# Reshaping a minibinder against a DUF2096 protein

A tryptophan on an accessible β-strand marks this site, offering a broad aromatic surface and a backbone available for pairing. The target is a DUF2096 domain-containing protein from unclassified Candidatus Bathyarchaeota. All structures and outcomes here are computed predictions, untested by experiment.

Target sequence: MNYEPAWRVLEALVLDLKKKHVIVLPDLIDDLKSAQTLINIYKTDPTALEVVTQIETYFETLESNLLYLAGSDVGEDYANAWLRRLYEARMQGGRETPPGRSRFVSGVPKGEYWIRIQLSDLIRDEEVDTLLAQRGLISEAQANGYRLIYGKKENVTAFIKEVSEKLRRQKPPTSK

Starting 73-residue minibinder: NDIDALKLLYLFGLEFGVGPNSSIIESLKFRKEILEIFEEVLKSFANSKSRPIADIIKILKKVLKRKKKEEKQ

This is the structural model for those sequences.
């Protein structure tokens, strides 16, 4: 299932309601952001079925509250038009499979270990390159910002630990 | 915040494996080590005060428990 088309319709509805000066409570904005995060987790790991129930719960809350606002503050025809768009986006998402991550990887030498990871939004590519060079790891760019990284087990494992620690240290104590 | 959620997303999106002719046992050991790293990272976000992040952490703890159970059969 692909939840992203329906999420985009919900986001568009929020933006259009704001254009019409309808007050959209901050809790609904938080729910929209939470749904996006869970959708991205599900796209990355389709075996994480635990998030599906929570995505559906956020969608039920968002749909019922936003369509109520659309009907009460704008008009019934407006709300029905958006309901139709949501229904169509749900149907489109039901026909689509989440973008799979292939487990087939070519080019990794015998006895080596690999990871495929997308860090571009969290760590600059230059910093990733530095961390890889420090551990003698090879990196190959792939589609959609993914990197294939491979080498000896201990070096791949140490890289994962270092990235995890770096992300923890990047918490924004100085971000003002 | 969204940054904290993105960190969790990328860590759980990690795909990994072994090169050709590697044993199944080596692959399982590697998976176990990576899942332990994910568990430690998730613990480091346990103090988040953001409601969206706290909800996501709760779900990811369940995902980690299931993945670890799958390793042991």
């Amino acid at each position: 299932m692909n939840y992203e088309p329906a999420w985009r319709v919900l986001e568009a509805l929020v933006l259009d309601l704001k254009k019409k000066h309808v007050i959209v409570l901050p809790d609904l904005i938080d729910d929209l952001k939470s749904a996006q995060t869970l959708i991205n987790i599900y796209k990355t790991d389709p075996t994480a079925l635990e998030v599906v129930t929570q995505i559906e719960t956020y969608f039920e809350t968002l749909e019922s509250n936003l369509l109520y606002l659309a009907g009460s503050d704008v008009g019934e025809d407006y709300a029905n038009a958006w309901l139709r768009r949501l229904y169509e986006a749900r149907m489109q998402g039901g026909r689509e499979t989440p973008p799979g991550r292939s487990r087939f990887v070519s080019g990794v030498p015998k006895g080596e270990y690999w990871i495929r990871i997308q860090l571009s939004d969290l760590i600059r590519d230059e910093e990733v390159d530095t961390l890889l060079a420090q551990r003698g790891l090879i990196s190959e760019a792939q589609a959609n910002g993914y990197r294939l990284i491979y080498g000896k087990k201990e070096n791949v494992t140490a890289f994962i630990k270092e990235v995890s620690e770096k992300l923890r240290r990047q918490k924004p104590p100085t971000s003002k | 915040n969204d940054i904290d959620a993105l960190k969790l997303l990328y860590l759980f999106g990690l795909e990994f494996g072994v090169g050709p002719n590697s044993s199944i046992i080596e692959s399982l050991k590697f998976r176990k080590e990576i899942l332990e790293i994910f568990e430690e990272v998730l613990k480091s976000f346990a103090n988040s005060k953001s409601r969206p992040i706290a909800d996501i952490i709760k779900i990811l703890k369940k995902v980690l428990k299931r993945k670890k159970k799958e390793e042991k059969q």

The binder has three helices and a short strand, which pairs with the target around W114. Helix 1 leads into that strand, helix 2 lies along target K153 to R168, and helix 3 covers the helical surface around target I41 and V51. Each candidate is compared with the parent sequence, the best design up to that point.

## F16P

The strand substitution F16P is predicted to bind far better and gives a new parent sequence. Phenylalanine rests against target I115, whereas proline meets target T44. Elsewhere, binder D2 gains a salt bridge to target K33. Proline may hold the backbone in a useful shape, or removing the bulky ring may let its neighbours settle; the contacts cannot separate these explanations.

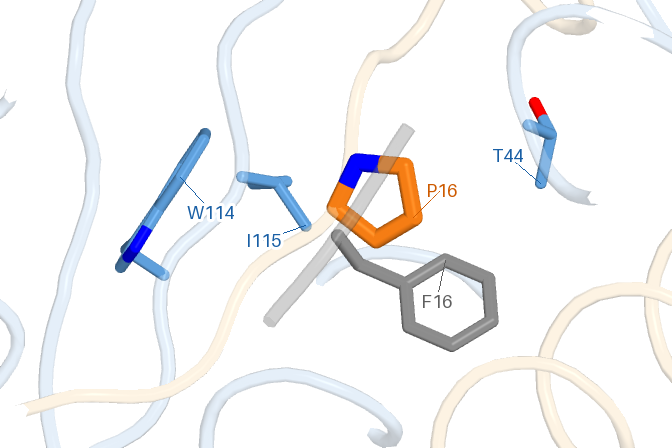
F16P beside target T44, W114 and I115, with the old side chain gray, the new one orange and target residues blue. Here and below, any dashes link polar atoms that lie close in one sampled model; the text counts only contacts that most of the models share.

## Y10K, L11F and K49Q

This candidate ranks far worse and is dropped. In helix 1, Y10 touches target Q118, D121 and L122 and hydrogen-bonds to D121, while lysine finds no lasting partner. Position 11 leaves target S164 and only grazes L122, and loop position 49 stays peripheral. The binder docks differently, suggesting that helix 1 helps set its orientation.

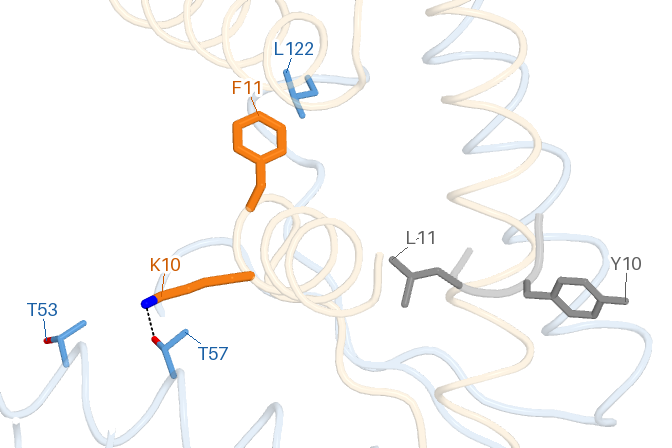
Y10K and L11F with target T53, T57 and L122.

## L35Y

On its own, L35Y in helix 2 is predicted to weaken binding greatly, so leucine stays. Leucine lies against target D45, but tyrosine makes no consistent contact, and binder L9 loses its backbone hydrogen bond to target N40. The larger ring probably fits this junction poorly.

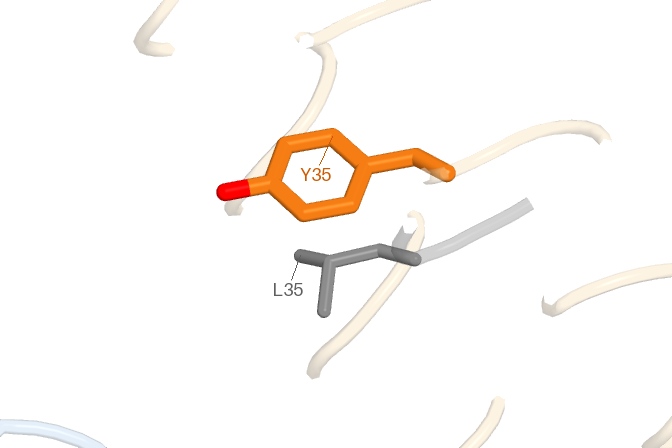
L35Y, with no target residue near enough to draw.

## I3S, V18G and G19S

These three substitutions are computed to be strongly unfavorable and are discarded. Near the N-terminus, position 3 lets go of target P172 and P173. In the strand, G18 keeps the backbone bond to target W114 but lacks valine's packing against Y113. S19 still hydrogen-bonds to target E112. A more flexible strand with less nonpolar contact is a plausible cause.

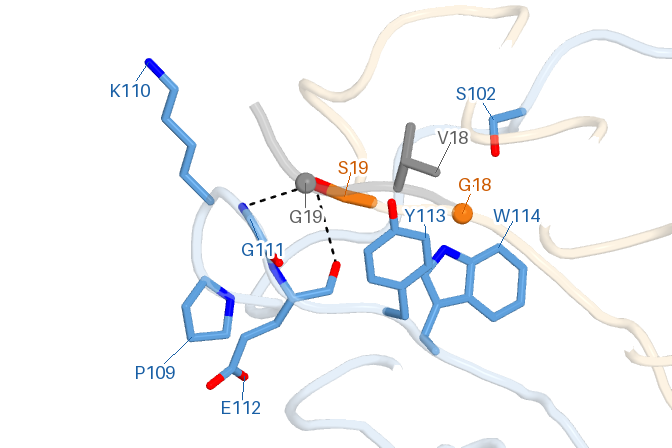
G19S and V18G with target S102 and P109 through W114.

## L9T, L14D and F30I

The candidate carrying L9T, L14D and F30I ranks far worse, leaving the parent sequence unchanged. Beforehand, L9 touches target Q36, loop residue L14 meets target I117 and I160, and F30 in helix 2 sits among target Y113, I115 and V156. The variant cannot be placed reliably, so its contacts are unknown, though aspartate should be costly among isoleucines.

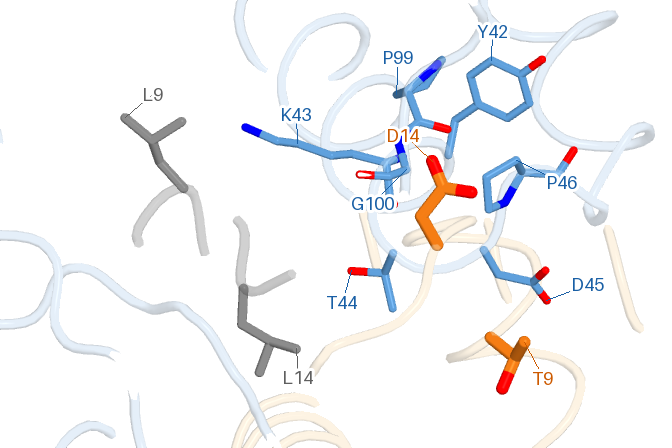
L14D and L9T overlaid on the earlier pose, with target Y42 through P46, P99 and G100.

## I3S and P20E

Together, I3S and P20E are predicted to strengthen binding, and both are carried forward. S3 again loses the target prolines. In the loop after the strand, P20 leans on target P109 and K110, whereas E20 touches F104, hydrogen-bonds to the G107 backbone and pairs its own backbone with V108. Unlike proline, glutamate has an amide hydrogen to donate, which may explain the gain.

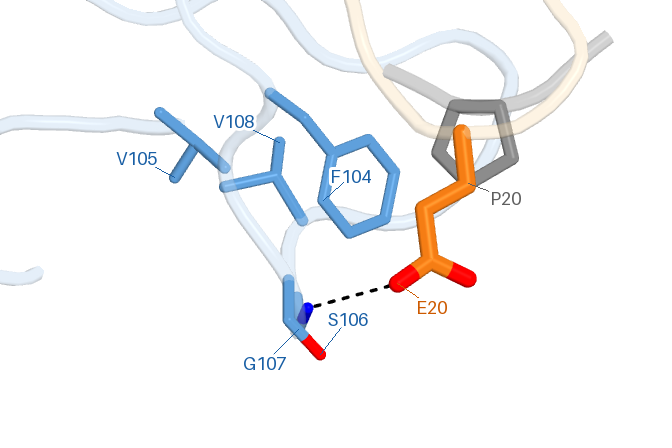
P20E with target F104 through V108.

## K7E and N21G

This pair ranks worse and is not kept. Position 7 in helix 1 trades a glancing contact with target L122 for one with K171, while loop position 21 brushes target K110 either way. Such faint contacts do not explain the decline.

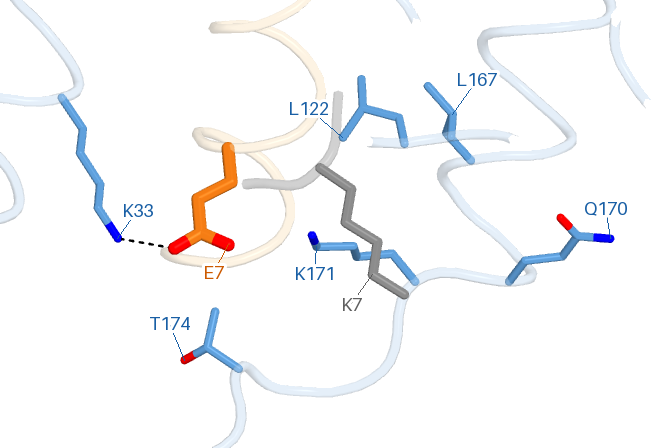
K7E with target residues including L122, Q170 and K171.

## L11H and L14Q

With L11H and L14Q, the design is predicted to bind far worse, and both leucines remain. Position 11 moves from target S164 to Q118 and L122. Q14 abandons the target's I115, I117 and I160 cluster for N40. A new hydrogen bond from H11 apparently cannot repay the lost hydrophobic burial.

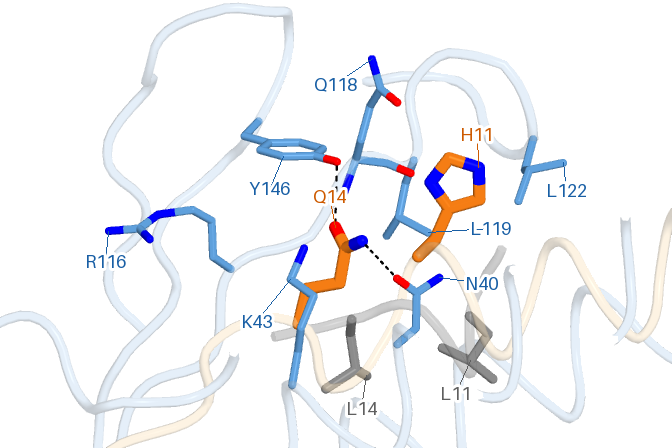
L14Q and L11H with target residues including N40, Q118 and L122.

## Y10N, F12D and F30W

This combination is computed to be highly unfavorable and is set aside. Position 10 leaves target L122 for Q36. D12 replaces aromatic packing on target T37 with a salt bridge to K43, but approaches the target's similarly charged E4. W30 retains target Y113 and K153. Binder L14 also loses target I160, so the polar substitutions may unseat helix 1.

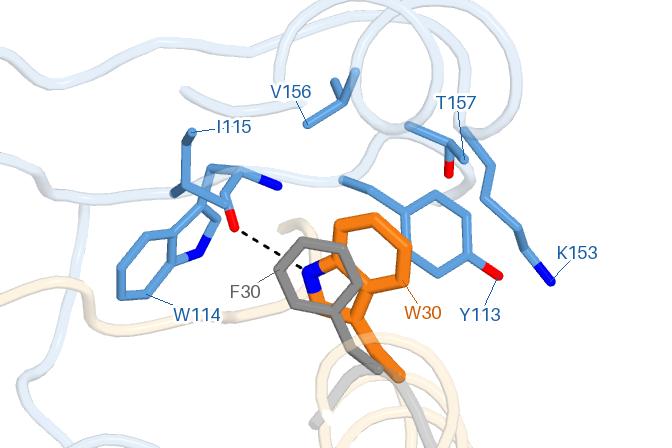
F30W with target Y113, W114, I115, K153, V156 and T157.

## D4N, G13A and K67L

The candidate with D4N, G13A and K67L ranks better and becomes the parent sequence. Position 4 has no stable partner before or after. Where G13 only skims target N40, A13 fits against K33 and Q36 and makes a backbone hydrogen bond to T37. In helix 3, L67 meets target D45 more fully than lysine does. Alanine may also steady the end of helix 1, although its contribution is not isolated.

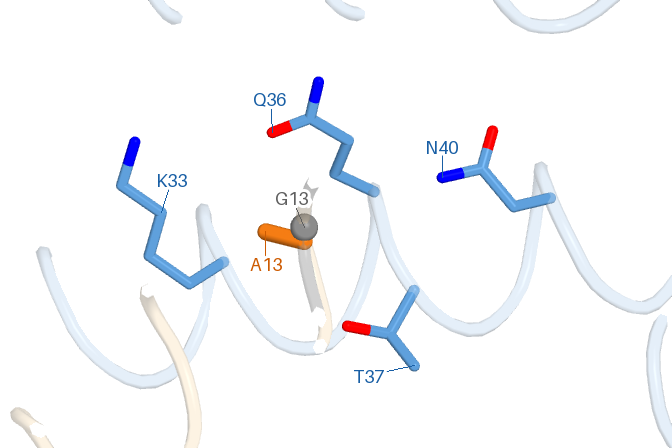
G13A with target K33, Q36, T37 and N40.

## Y10K, L14S and V18G

Predicted binding weakens sharply with these substitutions, and none is retained. K10 keeps target K33 and L122 but loses I29. S14 no longer reaches target I160, and G18 again gives up target Y113. The backbone hydrogen bonds at 14 and 18 survive, suggesting that they need side-chain packing to support them.

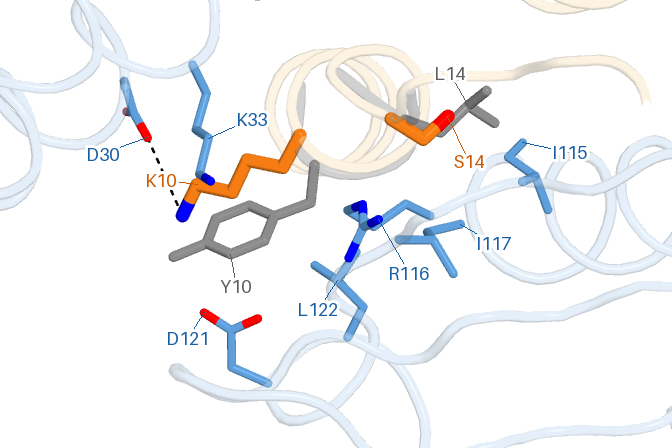
L14S and Y10K with target residues including K33, I115, I117 and L122.

## K7E and L8I

In helix 1, K7E with L8I ranks far worse and is rejected. K7 now lies against target L122 and hydrogen-bonds to Q170, and glutamate does neither. Position 8 makes no persistent contact with either side chain. Binder F12 also releases target T37, pointing to a wider disturbance of the helix.

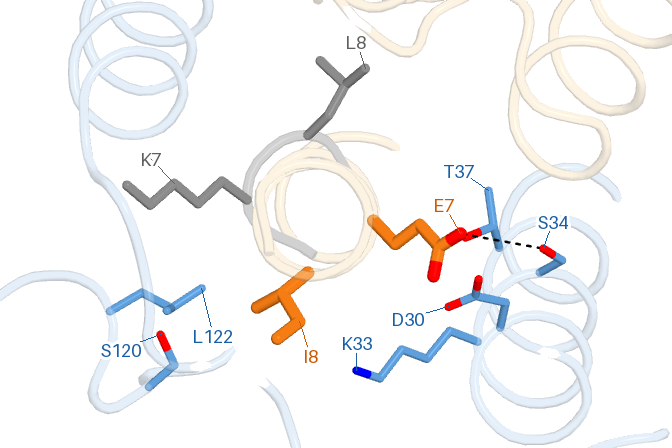
K7E and L8I with target residues including K33, T37 and L122.

## D2V, N4Q and E33Q

This candidate is predicted to bind much worse, so the parent sequence stands. Position 2 remains unengaged, and Q4 gains a hydrogen bond to the target's Q170 backbone. In helix 2, E33's salt bridge to target K153 becomes a neutral hydrogen bond. Losing that charge pair may matter, as may the lost bond between binder A13 and target T37.

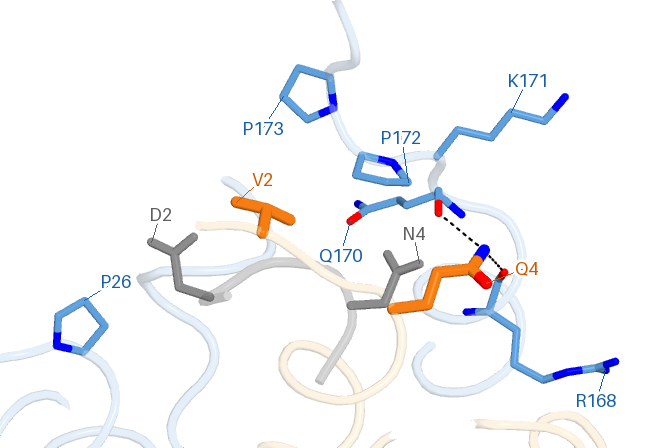
N4Q and D2V with target P26, R168 and Q170 through P173.

## A13T, E20F and L28Q

The ranking is essentially unchanged by A13T, E20F and L28Q, which are not adopted. T13 preserves alanine's packing, its backbone bond shifting from target T37 to N40. F20 exchanges the bond to target G107 for contact with F104 and still pairs with V108. Position 28 stays marginal. Backbone pairing may therefore matter more than charge at position 20.

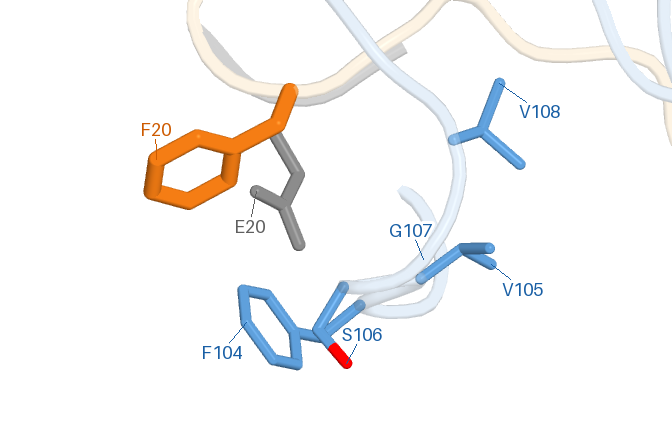
E20F with target F104 through V108.

## R51K, I56R and I59Y

These helix 3 substitutions are computed to be very unfavorable and go no further. I56 rests on target T37, and I59 nestles among target L38, I41, V51 and Q54. Their replacements reach only target T57, while position 51 loses its light touch on target Y58. The binder shifts, probably because this surface cannot accommodate the larger, more polar side chains.

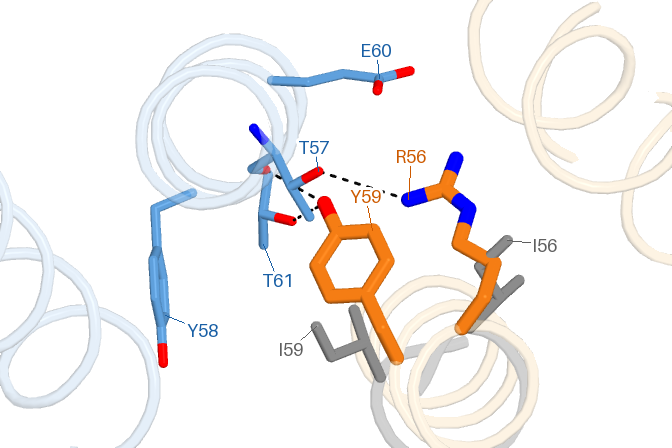
I59Y and I56R with target T57, Y58, E60 and T61.

## L14F, E15D and I37L

This chemically conservative set ranks worse and is left behind. F14 keeps leucine's partners, D15 swaps a salt bridge with target R8 for bridges with K43 and R116, and position 37 moves from target T157 to I160. Binder F12 and A13 lose their backbone bonds to target T37, so altered shape may strain the neighbouring fit.

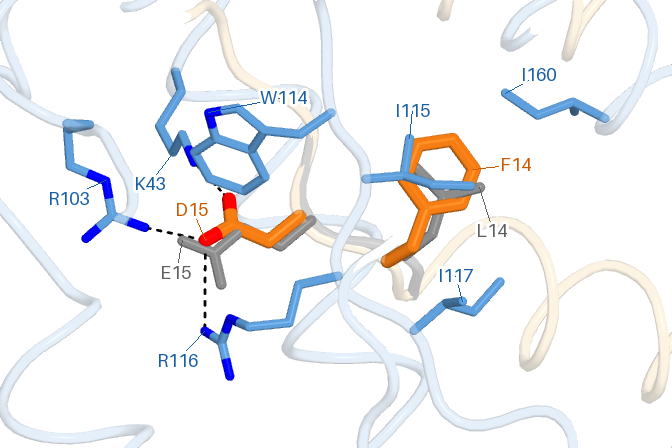
E15D and L14F with target K43, R103, W114 through I117, and I160.

## P16W, S27L and S44M

Introducing P16W, S27L and S44M is predicted to weaken binding severely, and the parent sequence is kept. The original residues touch the target lightly at most. W16 and L27 both reach target R103, and M44 lies against target S164 and R168. However, binder L14 loses target I160 and binder A13 its bond to T37, so the added bulk may displace more valuable contacts.

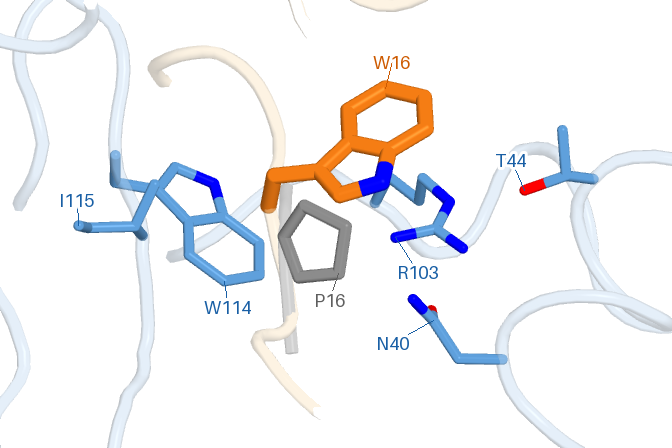
P16W with target N40, T44, R103, W114 and I115.

## L11F, E20P and R31I

This candidate ranks far worse and is not taken up. Position 11 leaves target I160, V163 and S164 for L122, as it does in the earlier L11F candidate. P20 forfeits the bonds to target G107 and V108 and returns to K110. In helix 2, I31 keeps target T44 but loses K43. Both the lost packing and the lost backbone pairing could contribute.

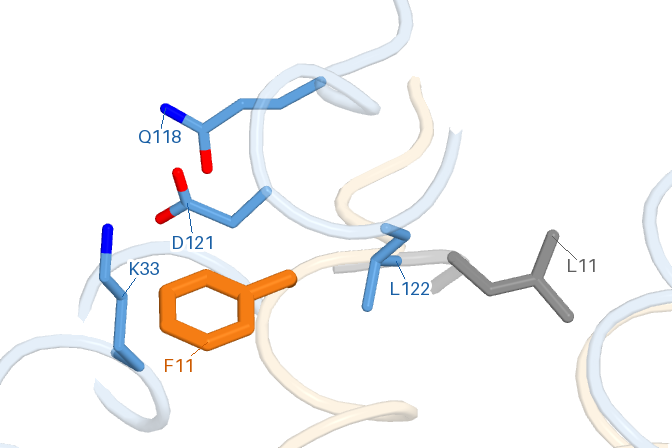
L11F with target K33, Q118, D121 and L122.

## The design with I3S, D4N, G13A, F16P, P20E and K67L

The best design overall carries these six substitutions. It is predicted to bind far better than the start, with a confidently modelled interface.

Final sequence: NDSNALKLLYLFALEPGVGENSSIIESLKFRKEILEIFEEVLKSFANSKSRPIADIIKILKKVLKRLKKEEKQ

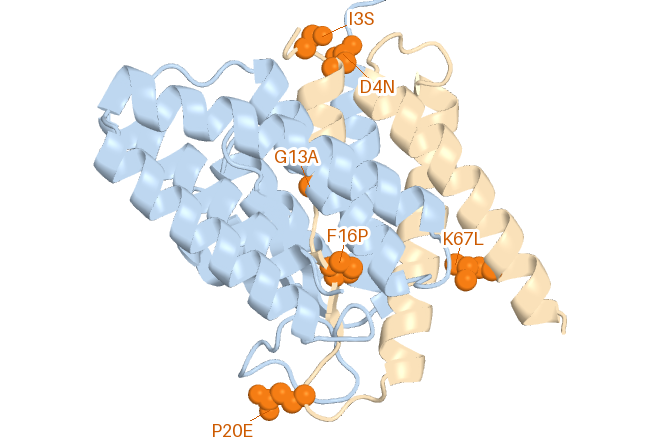
The final complex, with the target pale blue, the binder pale orange and side chains that differ from the start as orange spheres.

## What this target wants

The predictions favor a binder whose residues 15 to 20 pair through their backbone with target R116, W114, E112 and V108. Proline is favored over phenylalanine at 16, while position 20 seems to need a backbone amide hydrogen. Only F16P and L35Y are tested alone, so preferences at other positions are inferred from combinations.

Around the strand, the models favor closely fitted nonpolar side chains. Binder L11 and L14 cover the patch formed by target I115, I117, I160 and V163, while binder V18 and F30 meet target Y113. Binder L35, I56 and I59 cover the target helices around T37 and I41. Helix 1 fares best with aromatics at 10 and 12 and a small residue such as alanine at 13. At the rim, the preferred design keeps K7 beside target Q170 and E33 paired with target K153.

The predictions argue against polar residues at 10 to 12 or 14, glycine at 18, glutamate at 7, and extra bulk at 11, 16, 35, 56 or 59. New contacts appear to be worth little when they displace this core.